Variants of a minibinder against an Erysipelothrix phosphoesterase

The target is a phosphoesterase from Erysipelothrix: MNILIISDIHGSHERLRDVLNTPYPYDMVVLVGDNLYHGPRNPILEDYNPQKVADQLNGLSVPVLAVRGNCDAEVDQMLLNFSMMQDYTVTNLNNITTYITHGHLLNPVDDGPKKRSRLFISGHTHIPTMNDVDGVMLFNPGSIALPKEGHPNTYGYLSGTTLTTFTLKHEVYMTSSLSYE

The starting design is a 68-residue minibinder: SREALRRRELVEMEDFADRMADLRERRRELGALQAREGSERLREILEKIEGALRFYQRVYDDFGRRAQ

Computed backbone of the complex, before any changes:
């Protein structure tokens, strides 16, 4: 299975379009939160359009697995045709035990469910990370819209056991294997 | 229950109101800056704020009518 992992869109519809037009095949989209609303402490981008982002996400022909970010609210659930208000989820992606949470409510370092996973996906910081700590891959795909700390705009991609962070030009920024070796 | 449904409706209306109030505050701030220092980028951002406000206002008005 090929999985597109997107976080912290903040209403940036052109950047979302660029990511969804990736040349890499995908069978599923994972949304790590903060989809429509710009956020009270974020700048408003020149391509800000929450209606178009909602239309793009509602138009996806593949399954969407989503968690709630700190800028997501009941109004977003009203506008989106997939469930997105859960604070976290535990699932299997390509037979990899995966914990997904935005990261605004939980400390990703000390959570017991995190320690039981192979892949821990978070967002919120807008900083792409890929750190394997005690057999748990701590992964943040970064923000497609509002990157921080000098990083480019990025998204994530899981194909088999290969985890990749791509730039919006679809170039490899970070990559790692989740294989137990 | 009727009470649970009404509570949900109030939360949804408050979410719209809060989001629109924040966008109106941003419009006020950036509008003042545009009047002093005008730029094409700032004009584009202000247009996108107006678009988002119109969108949320339509949803808010439609929801308010259904809740009556």
């Amino acid at each position: 299975m090929n999985i597109l992992i997107i976080s912290d869109i903040h209403g940036s519809h052109e950047r979302l379009r660029d990511v969804l037009n990736t040349p890499y095949p995908y069978d599923m989209v994972v949304l790590v939160g903060d989809n429509l609303y710009h956020g009270p402490r974020n700048p408003i981008l020149e391509d800000y359009n929450p209606q178009k982002v909602a239309d793009q996400l509602n138009g996806l022909s593949v399954p969407v697995l989503a968690v709630r970010g700190n800028c997501d609210a009941e109004v977003d659930q009203m506008l989106l045709n997939f469930s997105m208000m859960q604070d976290y989820t535990v699932t299997n992606l390509n037979n990899i035990t995966t914990y997904i949470t935005h990261g605004h409510l939980l400390n990703p370092v000390d959570d017991g469910p995190k320690k039981r996973s192979r892949l821990f996906i978070s967002g919120h910081t807008h900083i792409p990370t890929m750190n394997d700590v005690d057999g748990v891959m701590l992964f943040n795909p970064g923000s497609i819209a509002l990157p921080k700390e000098g990083h480019p705009n990025t998204y994530g991609y899981l194909s088999g056991t290969t985890l990749t962070t791509f730039t919006l030009k679809h170039e490899v920024y970070m990559t790692s294997s989740l294989s137990y070796e | 229950s009727r009470e649970a449904l009404r509570r949900r409706e109030l939360v949804e209306m408050e979410d719209f109101a809060d989001r629109m109030a924040d966008l109106r505050e941003r419009r006020r701030e950036l509008g003042a800056l545009q009047a002093r220092e005008g730029s094409e980028r700032l004009r584009e951002i202000l247009e996108k704020i107006e678009g988002a406000l119109r969108f949320y206002q339509r949803v808010y008005d439609d929801f308010g009518r259904r809740a009556q």

Every structure and every statement about binding below comes from calculation, and none from experiment.

Step 1 makes R26→Q in helix 1 of the starting design, which is the first template. The arginine hydrogen-bonds to the backbone of target loop residues P40 and N42 and rests against target I44. The mutation is predicted to impair binding and is dropped. The variant cannot be placed reliably on the target, so its contacts offer no explanation.

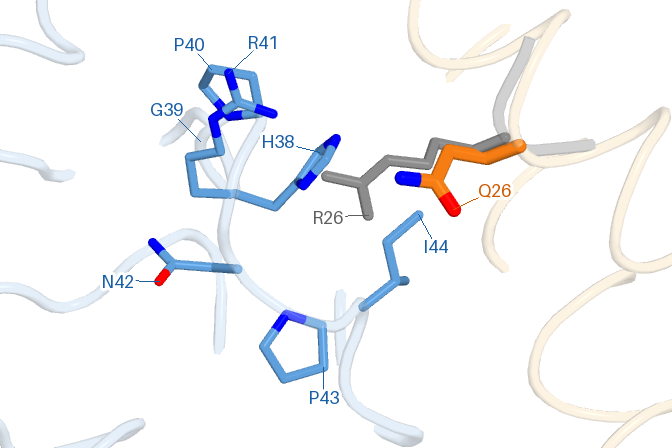
R26→Q beside target residues H38 to I44, with the old side chain in gray, the new one in orange and the target's residues in blue. Throughout, dashed lines are the polar contacts of just the one model drawn; the discussion ignores those that don't recur across predictions.

In step 2, R41→A removes a helix 2 arginine that forms a salt bridge with target E46. Predicted affinity is essentially unchanged, and the template stays. The alanine has no lasting contact with the target, which suggests that this salt bridge contributes little overall.

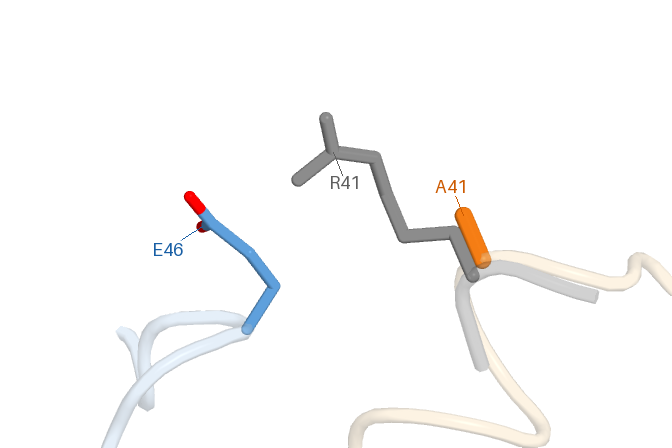
R41→A, shown with target E46.

Step 3 tests I45→K, at a helix 2 position that lies against target I44 and E46. The calculation shows no clear preference, so isoleucine is retained. The lysine still touches target E46 and hydrogen-bonds to the backbone of target I44, perhaps trading nonpolar contact for a polar one of similar value.

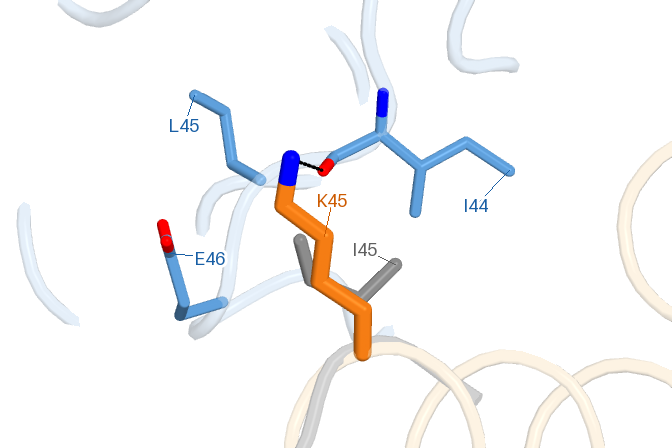
I45→K with target I44, L45 and E46.

Step 4 combines D15→W + K48→M. In helix 1, D15 touches target A73; in helix 2, K48 hydrogen-bonds to the backbone of target E46 and leans on target Y48. Predicted binding is weaker, and neither mutation is kept. No dependable bound structure emerges, and the effect of the bulky tryptophan cannot be separated from that of the methionine.

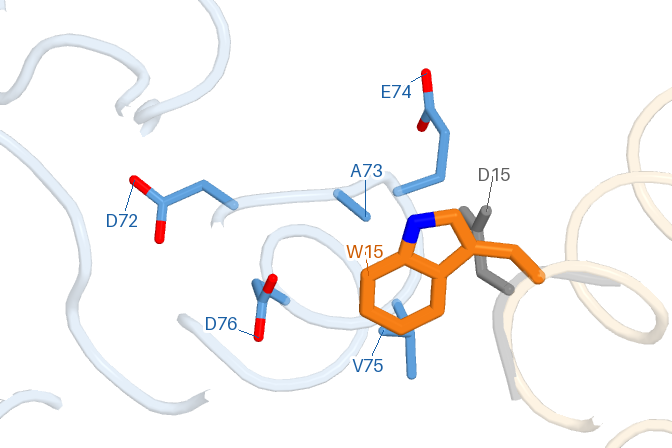
D15→W near target D72 to D76, with the variant laid onto the earlier design's pose.

Step 5 makes K48→A alone, shortening the lysine that reaches target Y48 and the backbone of target E46. Predicted affinity increases greatly, and the variant becomes the template. The alanine gives up the hydrogen bond but keeps the contact with target Y48. A methyl group may sit against this loop more easily than a long, charged side chain, which must shed water and lose flexibility to fit.

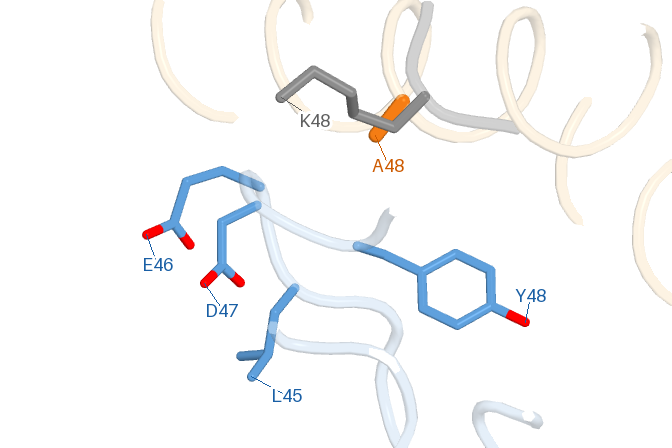
K48→A with target L45, E46, D47 and Y48.

In step 6, F55→N replaces a helix 2 ring that contacts target P50, Q51 and L79. The calculation strongly disfavors the mutation, and it is discarded. The asparagine only grazes target Q51 and L79, and the binder shifts: its F16 leaves target M78, its R26 loses a hydrogen bond to the backbone of target G39, and its R41 pairs with target E14. A small polar amide probably cannot cover this largely nonpolar patch well enough to hold the helix in place.

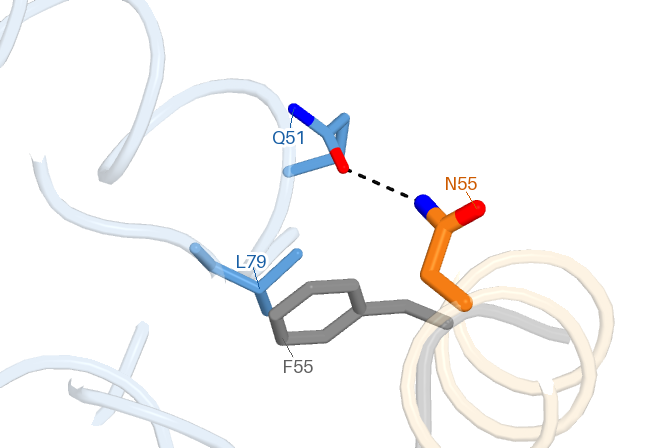
F55→N with target Q51 and L79, the old binder laid onto the new pose.

Step 7 introduces F16→A + E44→R. In helix 1, F16 lies against target V75 and M78, while E44 in helix 2 only brushes target E46. The pair is predicted to improve binding and is carried into the template. The new arginine rests on target E46 and forms a salt bridge with it, whereas the alanine makes no stable contact. Binder E12 gains contacts with target V75 and M78, and binder D15 gains a hydrogen bond to the backbone of target V75. Losses include a salt bridge from binder R8 to target E74. Replacing a like charge with an opposite one near target E46 is a plausible source of the gain, but neither mutation is tested alone.

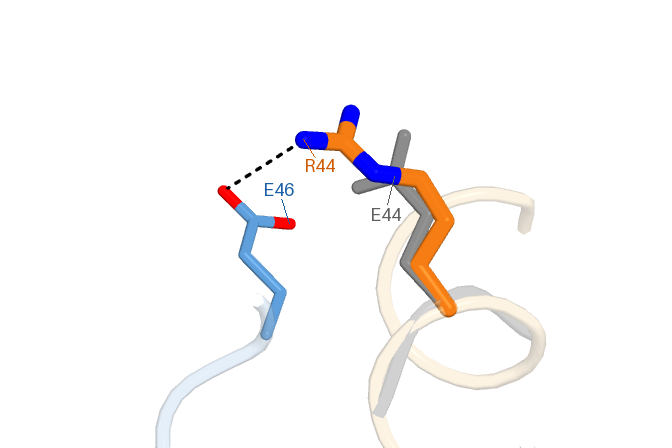
E44→R, shown with target E46.

Step 8 tests R58→H in helix 2, where the arginine hydrogen-bonds to target Q51. Predicted binding is about as strong as before, and the template is unchanged. The shorter histidine does not engage the target consistently, so the hydrogen bond appears dispensable.

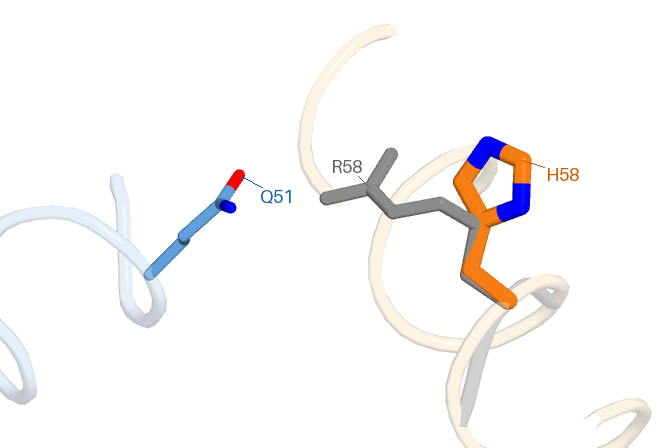
R58→H, shown with target Q51.

Step 9 makes F55→L, again replacing the ring that covers target P50, Q51 and L79. Predicted affinity holds roughly level, and phenylalanine stays. Leucine reaches all three residues, with some rearrangement nearby: binder V59 gains target V75, while binder Y56 and F63 lose target P50 and M78, respectively. Set beside the asparagine result, this suggests that the position needs hydrophobic bulk but not necessarily an aromatic ring.

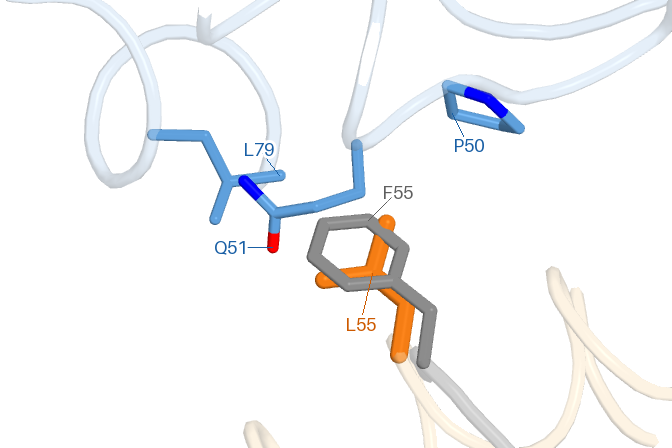
F55→L with target P50, Q51 and L79.

In step 10, D22→T alters a helix 1 aspartate that hydrogen-bonds to target H38. The mutation is about neutral in the calculation and is not adopted. Threonine touches target P40 instead, and this contact may make up for the lost hydrogen bond.

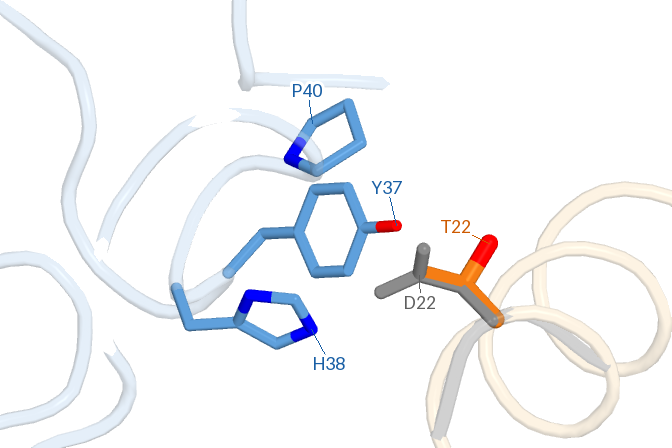
D22→T with target Y37, H38 and P40.

Step 11 pairs R26→Q + A48→F. Binder R26 contacts target I44 and the backbone of target P40 and N42, and binder A48 sits against target Y48. Predicted binding is much weaker, so both mutations are dropped. The variant has no reliable placement from which to read contacts. R26→Q was already disfavored on the first template, and a large ring at position 48 may add crowding, but their shares are unknown.

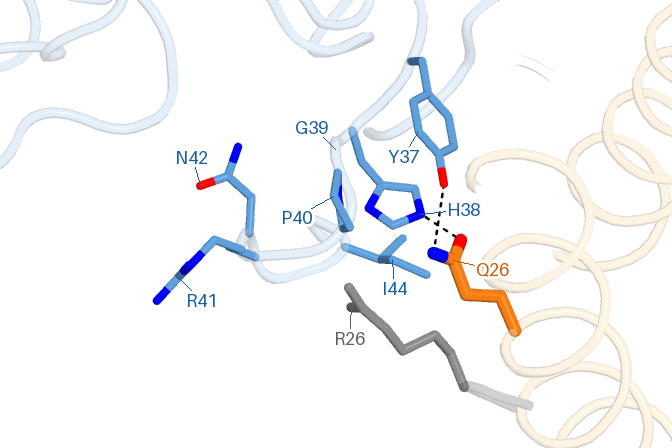
R26→Q beside target Y37 to N42 and I44.

Step 12 applies R19→K + I49→Q. In helix 1, R19 lies against target Y37, hydrogen-bonds to the backbone of target C71 and forms a salt bridge with target D76; in helix 2, I49 touches target I44. Predicted affinity decreases sharply, and the template is retained. The lysine keeps only the contact with target Y37, and the glutamine still meets target I44. Helix 1 also loses contacts with target E74 and M78. Lysine's single amino group may be unable to bridge the partners that arginine's broad guanidinium reaches, and a polar amide may suit target I44 poorly. Either mutation, or both, could be responsible.

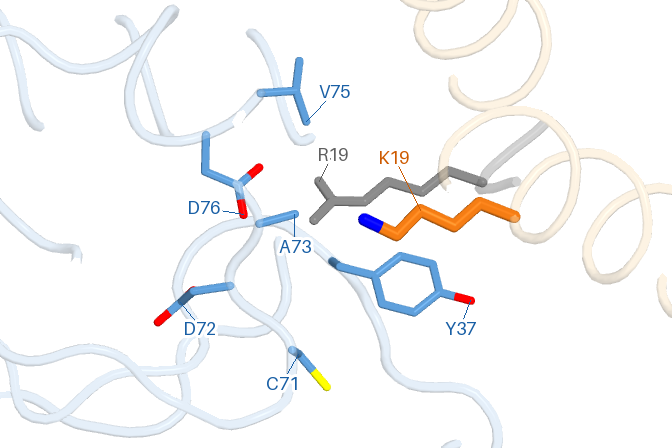
R19→K with target Y37, C71, D72, A73, V75 and D76.

Step 13 tests A48→R, lengthening the side chain that abuts target Y48. The mutation is predicted to impair binding, and alanine remains. The arginine touches target E46 and Y48 and restores the hydrogen bond that lysine made to the backbone of target E46, but binder R44 no longer rests against that glutamate. Both long, basic residues thus fare worse than alanine, which suggests that fitting them here costs more than their extra contacts return.

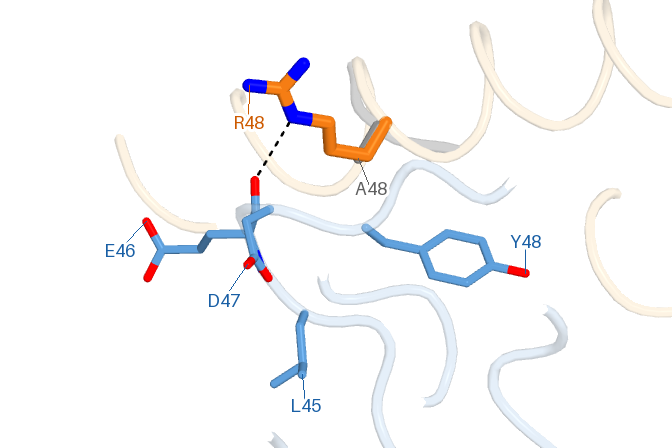
A48→R with target L45, E46, D47 and Y48.

Step 14 combines R44→Q + F55→N, changing the arginine paired with target E46 and the ring over target P50, Q51 and L79. The combination is heavily disfavored by the calculation and is set aside. The glutamine has no persistent contact, the asparagine retains only target L79, and binder V11 and E12 lose contacts with target E74, V75 and M78. F55→N caused a large predicted loss by itself in step 6 and could account for this one, so the value of the R44 salt bridge remains unresolved.

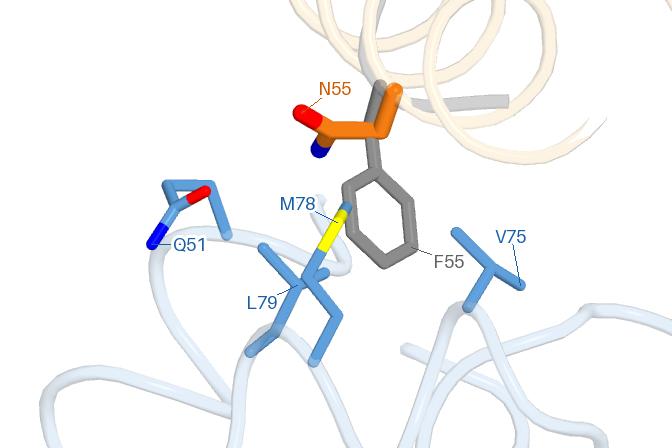
F55→N with target Q51, V75, M78 and L79, the old binder laid onto the new pose.

In step 15, R26→P + A48→M replaces the arginine that runs along target P40, N42 and I44 and the alanine next to target Y48. Predicted affinity decreases steeply, and neither mutation is carried forward. The calculation settles on no trustworthy arrangement of the complex. Proline lacks a backbone amide hydrogen and may distort helix 1, while methionine returns a long side chain to position 48, but this variant isolates neither effect.

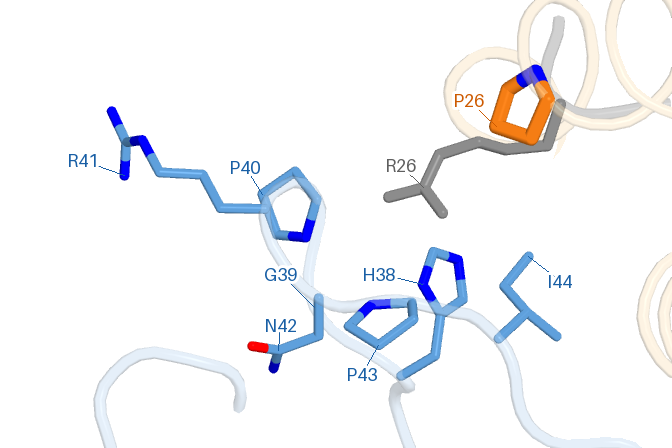
R26→P near target H38 to I44, with the variant laid onto the earlier design's pose.

Step 16 makes R26→E, reversing the charge of the residue that touches target I44 and hydrogen-bonds to the backbone of target P40 and N42. Predicted binding changes little, and the template keeps arginine. The glutamate loses the hydrogen bonds but stays against target I44, and binder D22 gains a hydrogen bond to target Y37. Neither the positive charge nor those backbone bonds therefore seem essential in this template. The contacts do not explain why glutamate is tolerated here when glutamine was disfavored in the starting design.

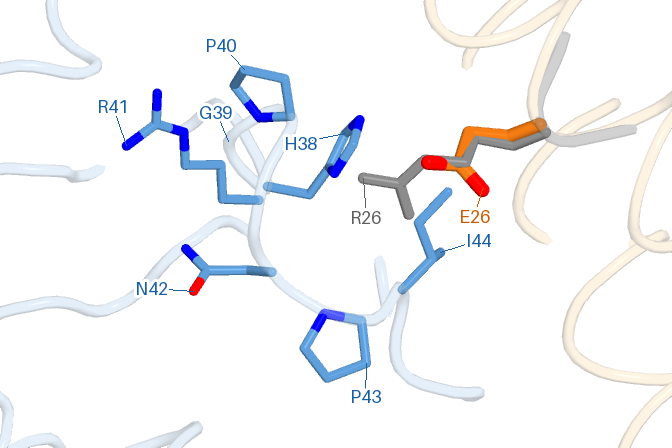
R26→E beside target H38 to I44.

Step 17 tests E12→A in helix 1. The glutamate touches target E74, V75 and M78, which puts its negative charge close to that of target E74. Predicted binding is stronger, and the mutation joins the template. The alanine touches only target V75, while binder R8 regains its salt bridge with target E74 and settles against target E74 and M78. Removing the carboxylate probably relieves repulsion and leaves room for the arginine to approach.

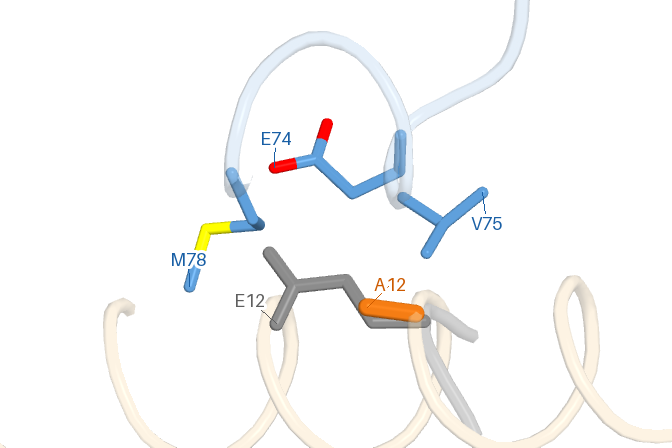
E12→A with target E74, V75 and M78.

The best design of the series carries E12→A + F16→A + E44→R + K48→A. Its predicted binding is much stronger than that of the starting design, and its interface is modelled with confidence. Its sequence is: SREALRRRELVAMEDAADRMADLRERRRELGALQAREGSERLRRILEAIEGALRFYQRVYDDFGRRAQ

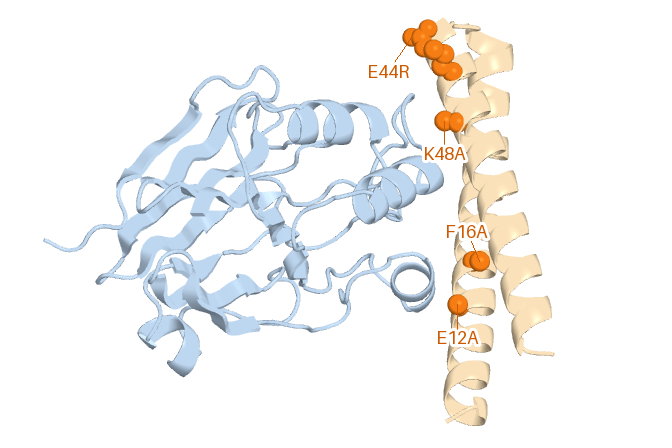
The whole final complex, with the target in pale blue, the binder in pale orange and the side chains that differ from the start as orange spheres.

Taken together, the predictions favor a binder that covers the target's nonpolar patches and avoids placing negative charge against its glutamate side chains. On helix 2, position 55 calls for a sizeable hydrophobic residue over target P50, Q51 and L79: phenylalanine and leucine both serve, and asparagine does not. Binder A52, Y56, V59 and F63 extend this surface in the model, although none is varied. Position 48, beside target Y48, does better with alanine than with lysine or arginine, despite the hydrogen bond that the longer residues offer. On helix 1, the calculation prefers a small, uncharged residue to glutamate at position 12, with binder R8 then pairing with target E74.

The predictions also favor arginine at position 19, facing target C71 and D76, isoleucine at 49 against target I44, arginine at 44 beside target E46, and alanine at 16, but these preferences rest on paired mutations. Binder positions 22, 41, 45 and 58 each tolerate the one substitution tried, and position 26 accepts arginine or glutamate, while every variant with glutamine or proline there is disfavored. The features that the predictions most clearly count against are a small polar residue at 55, a long basic side chain at 48 and an acidic side chain at 12.